Target, an RNase III domain-containing protein from Stephania: MKLSPILFLLSLASLSSLAHGRSSPFDLALQSLQAKIEYKFVNIDLLRRAATHSSYSRANNRALSVLGSNLLSTIASLRCLDNNIDATPLDLSRAIVNADSVANCAAVGFSLGLDEVIRVAAAETDSKSPSIVCGAFRAVLGAVALDSGKLDRAAEVFWALSPPKPSDV

Starting binder, a 113-residue nanobody: QVQLVESGGGLVQPGRSLRLSCAASGYTVSIYIMAWYRQAPGKQRELVASISKDGSTNYADSVKGRFTISRDNGKNTVYLQMNSLKPEDTAVYYCNVVFDDYWGQGTQVTVSS

Folding the sequences together gives this model.
């Protein structure tokens, strides 16, 4: 009995599907990142985009990073007033600057291992740069908000990563 | 009271070592991302090292291989071991919870002959 070309092609498709079932190193890193941020994406392509620097692809994280920066300002403002409704405009300004500073933003990004995840053009771009790591972290928050449709979900992700210090009150 | 107190700075010769300490009271360092920063005169504050909740660490390129951040949960203290010190490491060193906007006095590290 001769195996038909159709059965052979289905066997090759099964092997190809098994090979495609193995995640690339990048895809494995994205799975690990979802675990670290305690958020599972409905549209994983949003997270792929968030982890892609503009040097690597035209489909990159710049727009998501803008959204993430705005989210950080809002989250910091809400947190500041939630802790102390009598907080001054100066208190809010300090909280916003602190929450969206490259140094602090990058520290969270480094704690997530984003410097090892971000796709960059290898020869010219340092994925360990604080500005690149910070941009990707902002983009991750933007991606969570877009994927969930909820700003609150991005805030929850942020505070799980960087819990506020206890109040003196 | 909630406090972070930096200590261990001093004047040392190039090639020597210092260990900075960041003693916390009023909060538990192990549930935060803790970081060391430094600021030289006329320069912006820069990230030096960070330690995450799970203990993973990261370093600025300028200090990688020379500095080690660590945490002692029993003492509620974060450390920065600074080896092979260079004149460019001269700065005030600050410890903080990431995203906190209250800074301690810091500890001065001066590396000169």
């Amino acid at each position: 009995m001769k195996l038909s070309p159709i059965l052979f092609l289905l066997s090759l498709a099964s092997l190809s599907s098994l090979a495609h079932g193995r995640s690339s190193p990048f895809d494995l890193a994205l799975q690990s990142l979802q675990a670290k941020i305690e958020y599972k994406f409905v549209n994983i392509d949003l997270l792929r985009r968030a982890a892609t620097h503009s040097s690597y692809s035209r489909a990159n994280n710049r727009a998501l990073s803008v959204l993430g920066s705005n989210l950080l300002s809002t989250i910091a403002s809400l947190r500041c007033l939630d802790n102390n409704i009598d907080a001054t405009p100066l208190d809010l300004s300090r909280a916003i600057v602190n929450a969206d500073s490259v140094a602090n933003c990058a520290a969270v990004g480094f704690s997530l291992g984003l410097d090892e995840v971000i796709r960059v053009a290898a020869a010219e771009t340092d994925s360990k740069s604080p500005s690149i790591v910070c941009g990707a972290f902002r983009a991750v928050l933007g991606a969570v908000a877009l994927d969930s449709g909820k700003l609150d979900r991005a805030a929850e992700v942020f505070w799980a990563l960087s819990p506020p210090k206890p109040s003196d009150v | 009271q909630v406090q972070l107190v930096e200590s261990g700075g001093g004047l040392v010769q190039p090639g020597r070592s210092l260990r900075l300490s960041c003693a916390a009271s009023g909060y538990t360092v192990s549930i935060y991302i803790m970081a060391w920063y430094r600021q030289a005169p006329g320069k912006q504050r820069e990230l030096v090292a960070s330690i995450s909740k799970d203990g993973s660490t990261n370093y600025a390129d300028s200090v990688k291989g020379r500095f080690t951040i660590s945490r002692d949960n029993g003492k509620n203290t974060v450390y920065l071991q600074m080896n092979s010190l260079k004149p460019e490491d001269t700065a005030v060193y600050y410890c903080n919870v990431v995203f906190d906007d209250y800074w301690g006095q810091g500890t001065q590290v001066t590396v000169s002959s």

The site combines a helical face of the target, including Asn98, Ala99, Asn104, Val108, Phe110, Ser111 and Phe158, with a proline-rich loop running from Ser162 through Lys165 to Asp168. Both chains are numbered sequentially, not by an antibody scheme. All structures and binding outcomes here are computed rather than measured. Each step applies swaps to the working design, the best one so far.

## Step 1: Y32D/K53T

Binder Tyr32, in CDR1, lies against target Pro163, Pro164 and Lys165 and hydrogen-bonds to the Pro164 backbone. CDR2 Lys53 grazes target Ala160. The variant is predicted to be a far poorer binder than the starting design. It has no reliable pose, so contacts cannot explain the loss, though aspartate may be a poor match for nonpolar proline rings.

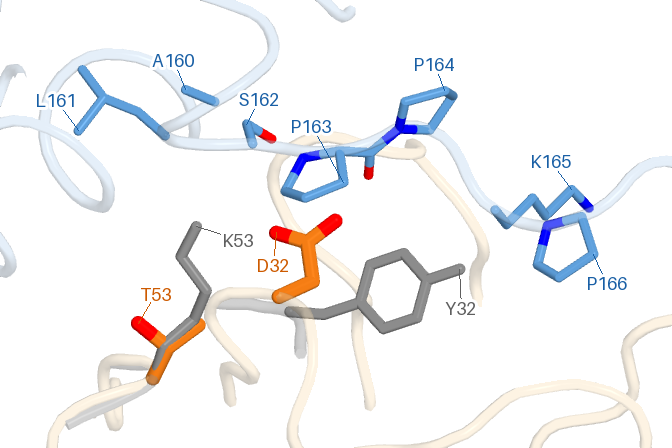
Y32D/K53T laid onto the earlier pose near target Ala160 and Pro163 to Lys165, with old side chains gray, new ones orange and target residues blue. These views use one predicted model apiece and draw its polar contacts as dashes; the description keeps to bonds found in a majority of the models.

## Step 2: Y32W/V98R

Binder Tyr32, on the target loop, changes along with CDR3 Val98, which contacts target Asn104 and Ala107 and forms a backbone hydrogen bond to Ser162. The computed result is a large loss in affinity. No dependable pose emerges; either larger side chain could crowd the interface.

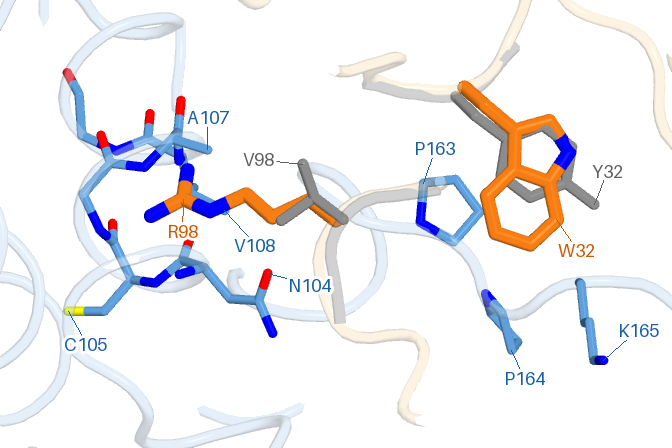
Y32W/V98R laid onto the earlier pose near target Asn104, Ala107 and Pro163 to Lys165.

## Step 3: G26Y/Y32L

In CDR1, Gly26 just reaches target Pro166, while Tyr32 covers the preceding loop residues. With these swaps installed, the binder is expected to be far inferior. Its placement is uncertain, and losing glycine's backbone freedom may matter as much as the change at position 32.

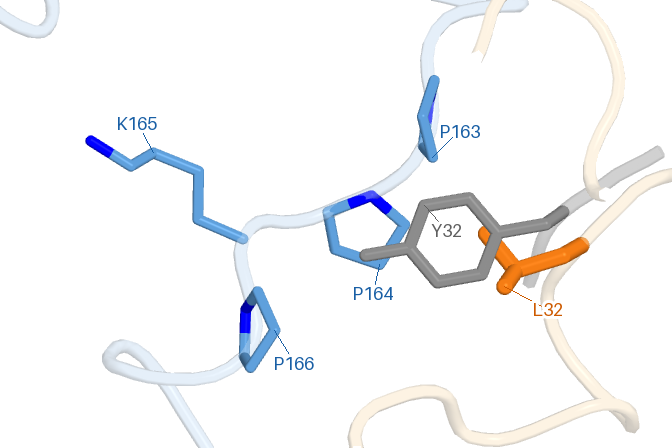
Y32L beside target Pro163 to Pro166.

## Step 4: Y27K/S50G

CDR1 Tyr27 rests on target Pro166, and CDR2 Ser50 lightly touches target Ala107. The predicted effect is to reduce binding. Neither new residue holds a steady contact, and the pose shifts, trading several contacts elsewhere. Aromatic rings stack well on proline, so removing Tyr27 is a plausible cause.

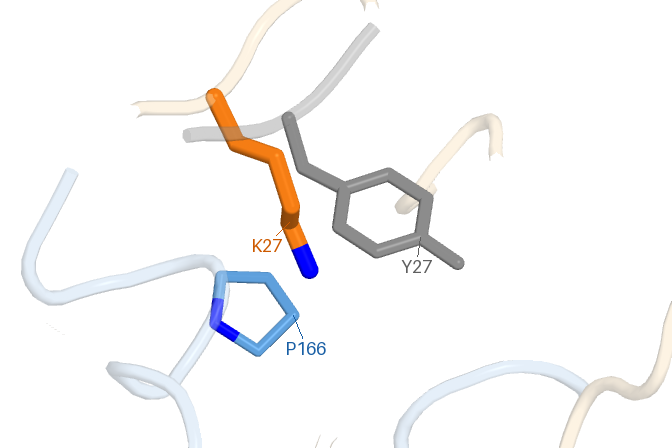
Y27K beside target Pro166.

## Step 5: S56T/N58Y

In CDR2, Ser56 has no consistent target contact, and Asn58 lies against target Phe110. The pair improves predicted affinity and enters the working design. Binder Tyr58 contacts both Phe110 and Pro130 of the target, while Thr56 brushes Phe110. The tyrosine ring probably covers this nonpolar patch better than asparagine does, although the two swaps are not tested separately.

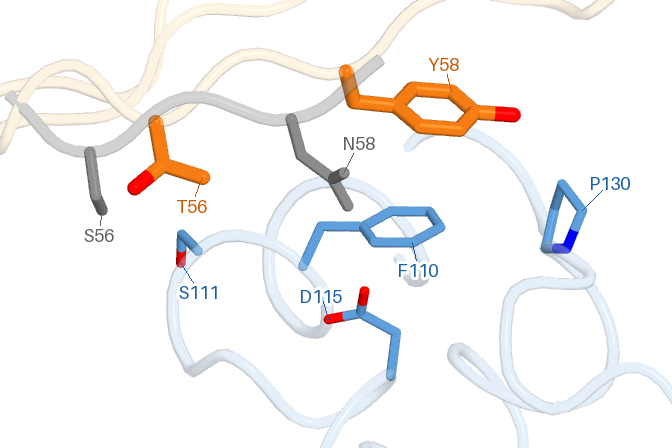
S56T/N58Y near target Phe110, Ser111 and Pro130.

## Step 6: I31L/S52A/F99M

CDR1 Ile31 grazes target Pro163, and CDR2 Ser52 contacts target Ser111. CDR3 Phe99 sits among target Ala99, Asn104, Cys105, Val108 and Phe158. The variant is predicted to be on par with the working design and is not kept. Binder Leu31 and Ala52 retain their partners, and Met99 loses only target Cys105, suggesting that these conservative swaps do much the same job.

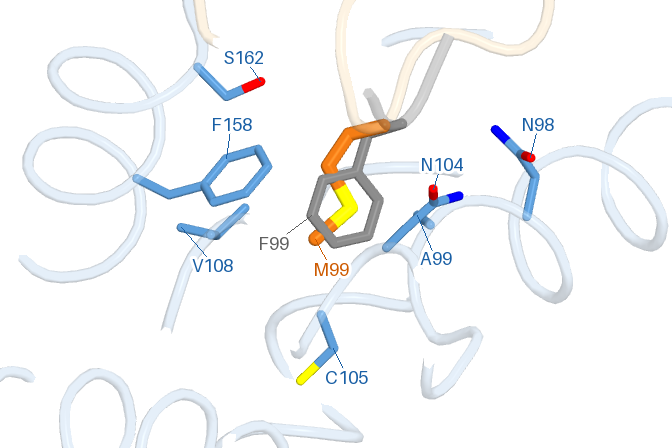
F99M among target Ala99, Asn104, Cys105, Val108 and Phe158.

## Step 7: Y32H/Y58N

Binder Tyr32 contacts target Pro163, Lys165 and the Pro164 backbone, while binder Tyr58 spans target Phe110 and Pro130. The modelled outcome is a loss in affinity. His32 keeps only Pro163, and Asn58 only Phe110. Both smaller side chains cover less of the target, so either could contribute.

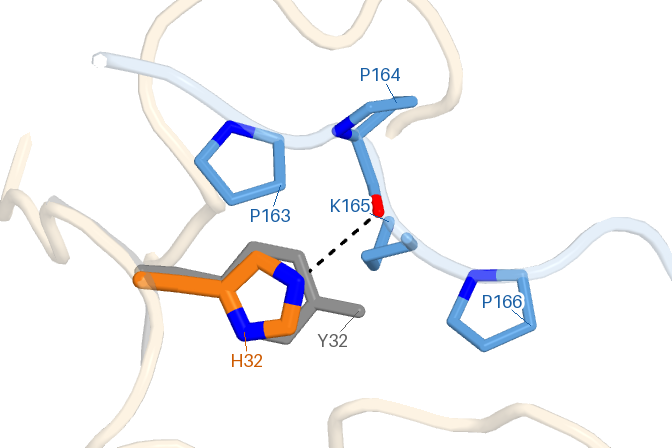
Y32H beside target Pro163 to Pro166.

## Step 8: T56V/F99V/Y102R

Binder Thr56 brushes target Phe110, binder Phe99 occupies the patch around target Phe158, and CDR3 Tyr102 just reaches target Lys165. With all three swaps installed, the binder is expected to be superior, and it becomes the working design.

Arg102 hydrogen-bonds to the target backbone at Lys165 and Pro166, and binder Asn96 and Asp100 gain hydrogen bonds to Lys165. Val56 remains peripheral, while Val99 packs against only Ala99 and Phe158 of the target. A better hold on the loop may outweigh the reduced packing, since arginine is well suited to donating hydrogen bonds to exposed carbonyls.

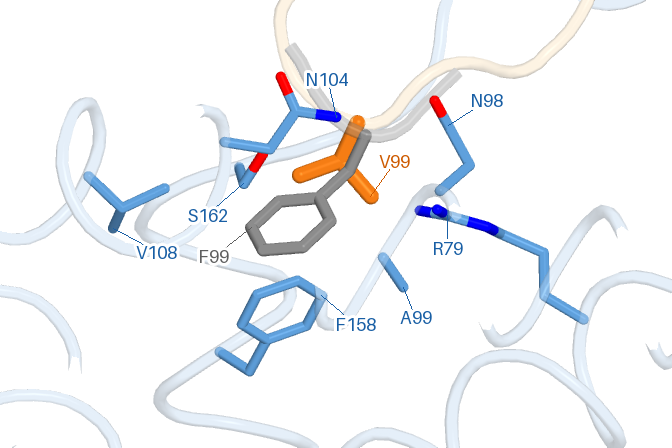
F99V among target Asn98, Ala99, Val108 and Phe158.

## Step 9: Y32V/V99Q/R102F

Binder Tyr32 lies on target Pro163 and Lys165, Val99 contacts target Ala99 and Phe158, and Arg102 bonds to the target loop's backbone. The swaps sharply reduce predicted binding, with no trustworthy pose to inspect. Possible causes are a polar glutamine on a nonpolar patch and a phenylalanine side chain that cannot donate hydrogen bonds.

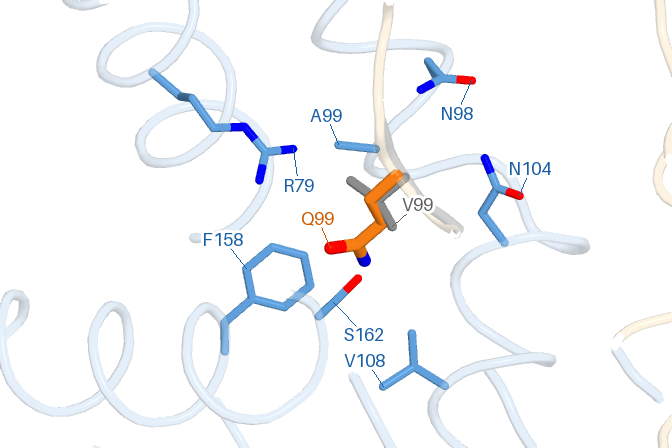
V99Q laid onto the earlier pose near target Asn98, Ala99 and Phe158.

## Step 10: Y27N/Y58R/D101S

Binder Tyr27 rests on target Lys165 and Pro166, and Tyr58 on target Phe110 and Pro130. CDR3 Asp101 skims target Ala95 and Asn98. This combination greatly weakens computed affinity. Binder Arg58 gains a salt bridge to target Asp115 but gives up Pro130, Ser101 settles against target Asn98, and Asn27 scarcely reaches target Pro166. The new charge pair apparently cannot make up for the lost aromatic packing.

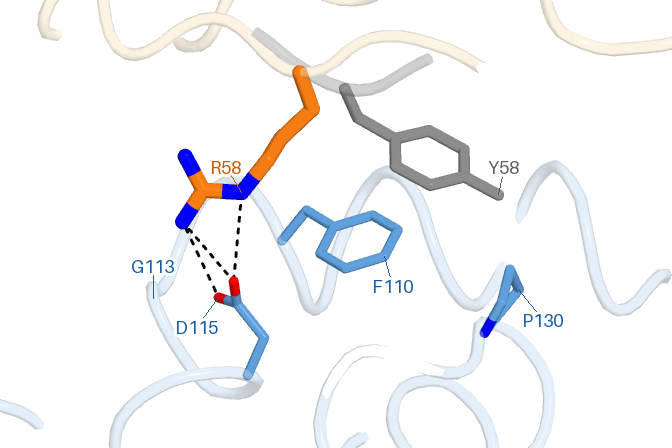
Y58R near target Phe110, Asp115 and Pro130.

## Step 11: Y27R/D100N/R102N

Binder Tyr27, Asp100 and Arg102 all contact target Lys165, with Asp100 in CDR3 supplying a salt bridge. The variant is predicted to bind far more poorly than the working design. The pose shifts: Arg27 meets target Pro164, Asn100 only grazes target Asn98, and Asn102 has no stable partner. The likely cause is the breakup of the network around Lys165, whose charge a neutral amide cannot balance.

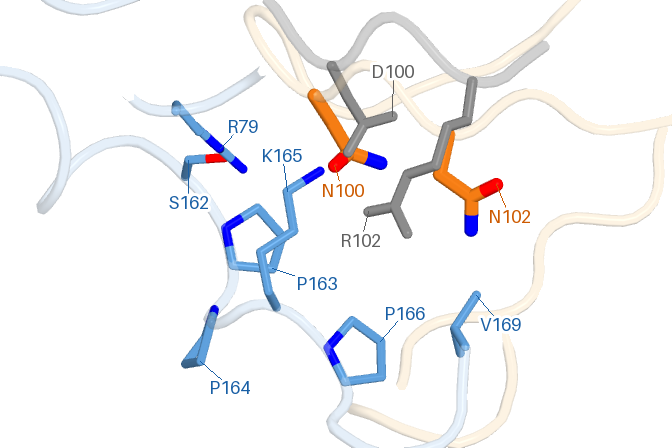
D100N/R102N near target Arg79 and Ser162 to Pro166.

## Step 12: Y27K/S52E

Binder Tyr27 covers target Lys165 and Pro166, and binder Ser52 sits against target Ser111. The prediction is a large loss in affinity. Without a reliable pose the reason is speculative: lysine may be repelled by target Lys165, or glutamate may be hard to bury beside Ser111.

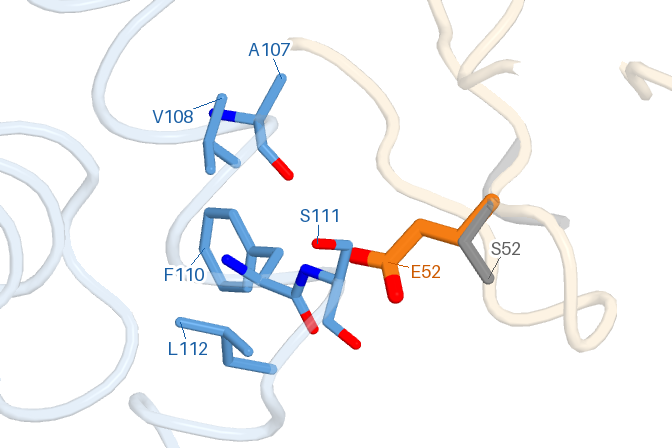
S52E laid onto the earlier pose near target Val108, Phe110 and Ser111.

## Step 13: Y27H/S52N/D100F

Binder Tyr27 and Asp100 flank target Lys165, and Ser52 contacts target Ser111. With these swaps in place, the binder is expected to be markedly inferior. Asn52 adds hydrogen bonds to Ser111, and His27 and Phe100 both touch target Pro166. However, Lys165 loses its salt bridge, its hydrogen bond with binder Asn96 and its backbone bond with Arg102, which probably outweighs the gains.

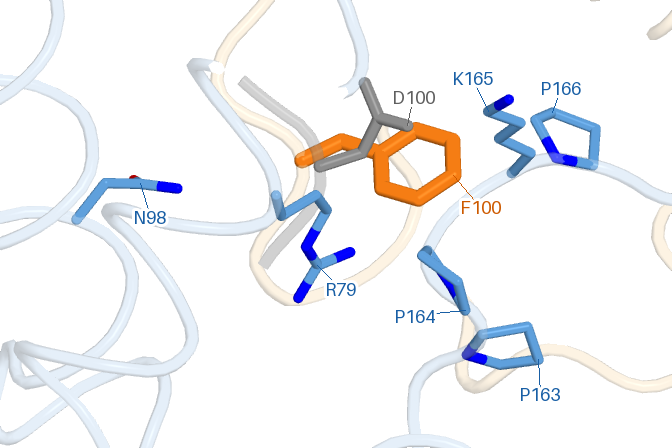
D100F near target Asn98, Lys165 and Pro166.

## Step 14: Y32A/D101E

Binder Tyr32 lies against target Pro163 and Lys165, and Asp101 lightly touches target Ala95 and Asn98. The predicted effect is to improve binding, and both swaps join the working design.

The new contacts are faint: Ala32 with target Ser162 and Pro163, and Glu101 with target Cys80, Asn83 and Asn98. Elsewhere, binder Tyr27 gains packing against target Pro164 and a hydrogen bond to the Pro163 backbone, and framework Val2 reaches target Lys165. Alanine may leave room for the loop to settle against Tyr27, which the larger residues tried at position 32 might not. A contribution from Glu101 cannot be excluded.

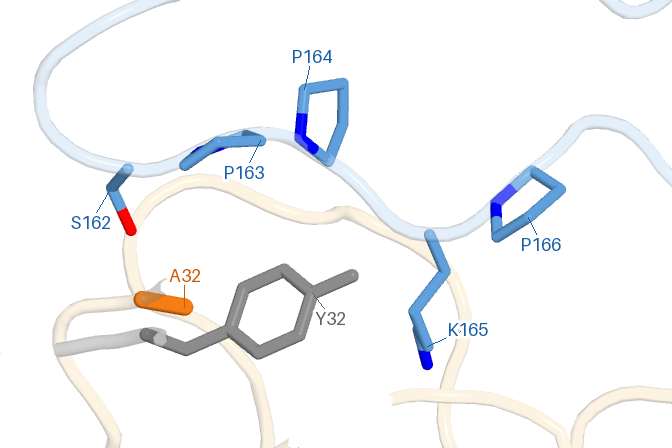
Y32A beside target Ser162 to Pro166.

## Step 15: K53R/V97R

Binder Lys53 hydrogen-bonds to the backbone of target Ala160, and CDR3 Val97 contacts target Lys165. The pair greatly weakens predicted affinity. Arg53 merely brushes target Ala160 and Leu161, while Arg97 lies on target Pro163. Binder Tyr27 loses its bond to Pro163, and framework Val2 and Leu4 leave Lys165, suggesting that the added bulk or charge unseats the loop.

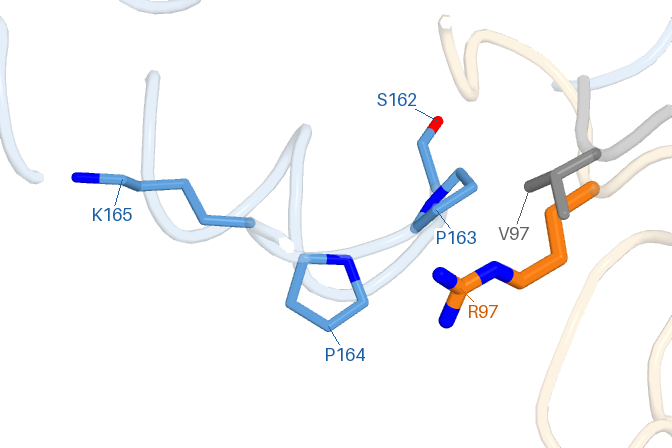
V97R beside target Ser162 to Lys165.

## Step 16: I31V/S50G

Binder Ile31 now rests on target Pro163, and Ser50 skims target Ala107. The variant is modelled as a far poorer binder than the working design. No convincing pose is found, so contacts do not explain why two small truncations cost so much.

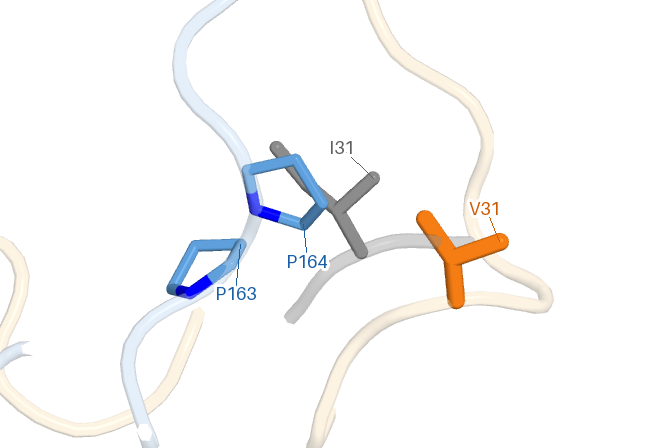
I31V beside target Pro163 and Pro164.

## Step 17: A32T/S50H

Binder Ala32 makes light contact with target Ser162 and Pro163, as Ser50 does with target Ala107. The computed result is a large drop in affinity. The binder cannot be placed with confidence; one possibility is that these positions have little room for larger side chains.

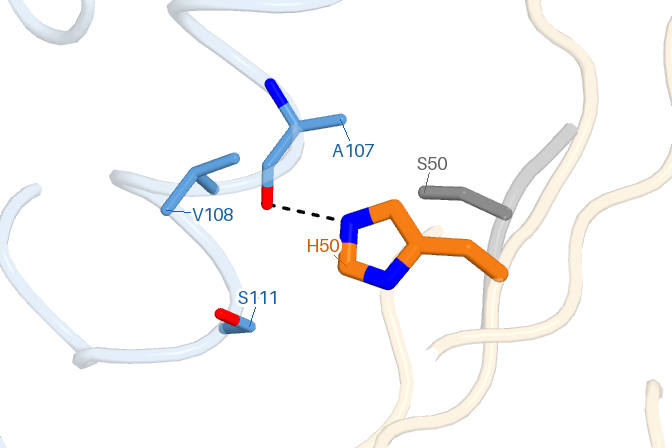
S50H near target Ala107, Val108 and Ser111.

## Final design and what the target favors

The best design comes from step 14: QVQLVESGGGLVQPGRSLRLSCAASGYTVSIAIMAWYRQAPGKQRELVASISKDGVTYYADSVKGRFTISRDNGKNTVYLQMNSLKPEDTAVYYCNVVVDERWGQGTQVTVSS

It carries Y32A/S56V/N58Y/F99V/D101E/Y102R and is predicted to bind far better than the starting nanobody, with a confidently modelled interface.

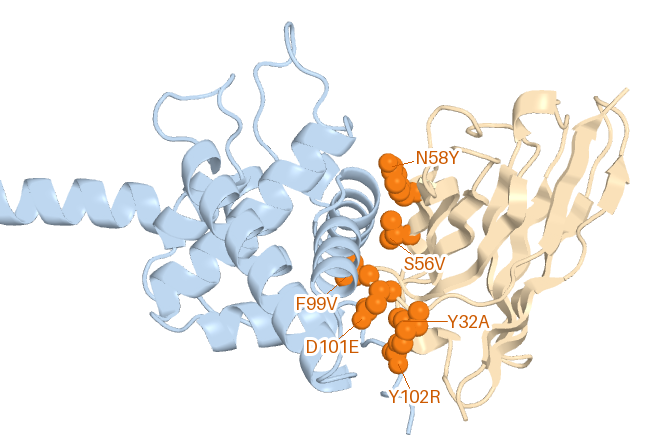
The whole final complex, with the target pale blue, the binder pale orange and side chains that differ from the start as orange spheres.

Because every step combines swaps, preferences at single positions are inferences. The predictions chiefly favor a binder that surrounds target Lys165 and the neighboring prolines. That means tyrosine at binder position 27 for packing and a backbone hydrogen bond, aspartate at 100 for the salt bridge, and a donor such as arginine at 102. Nonpolar Ile31 and Val97 support this arrangement, with a small alanine at 32, gained together with Glu101.

On the helical face, the predictions favor an aromatic residue at binder position 58, over target Phe110 and Pro130, and hydrophobic residues at 98 and 99. Phenylalanine, methionine and valine all appear acceptable at 99. Binder position 50 seems best left as serine, and 52 kept small.

The predictions disfavor combinations that replace binder Tyr27 or Tyr58, remove the charge of Asp100, or put arginine at 97 or 98. New polar contacts on the helical face are not expected to compensate for a loosened hold on the target loop.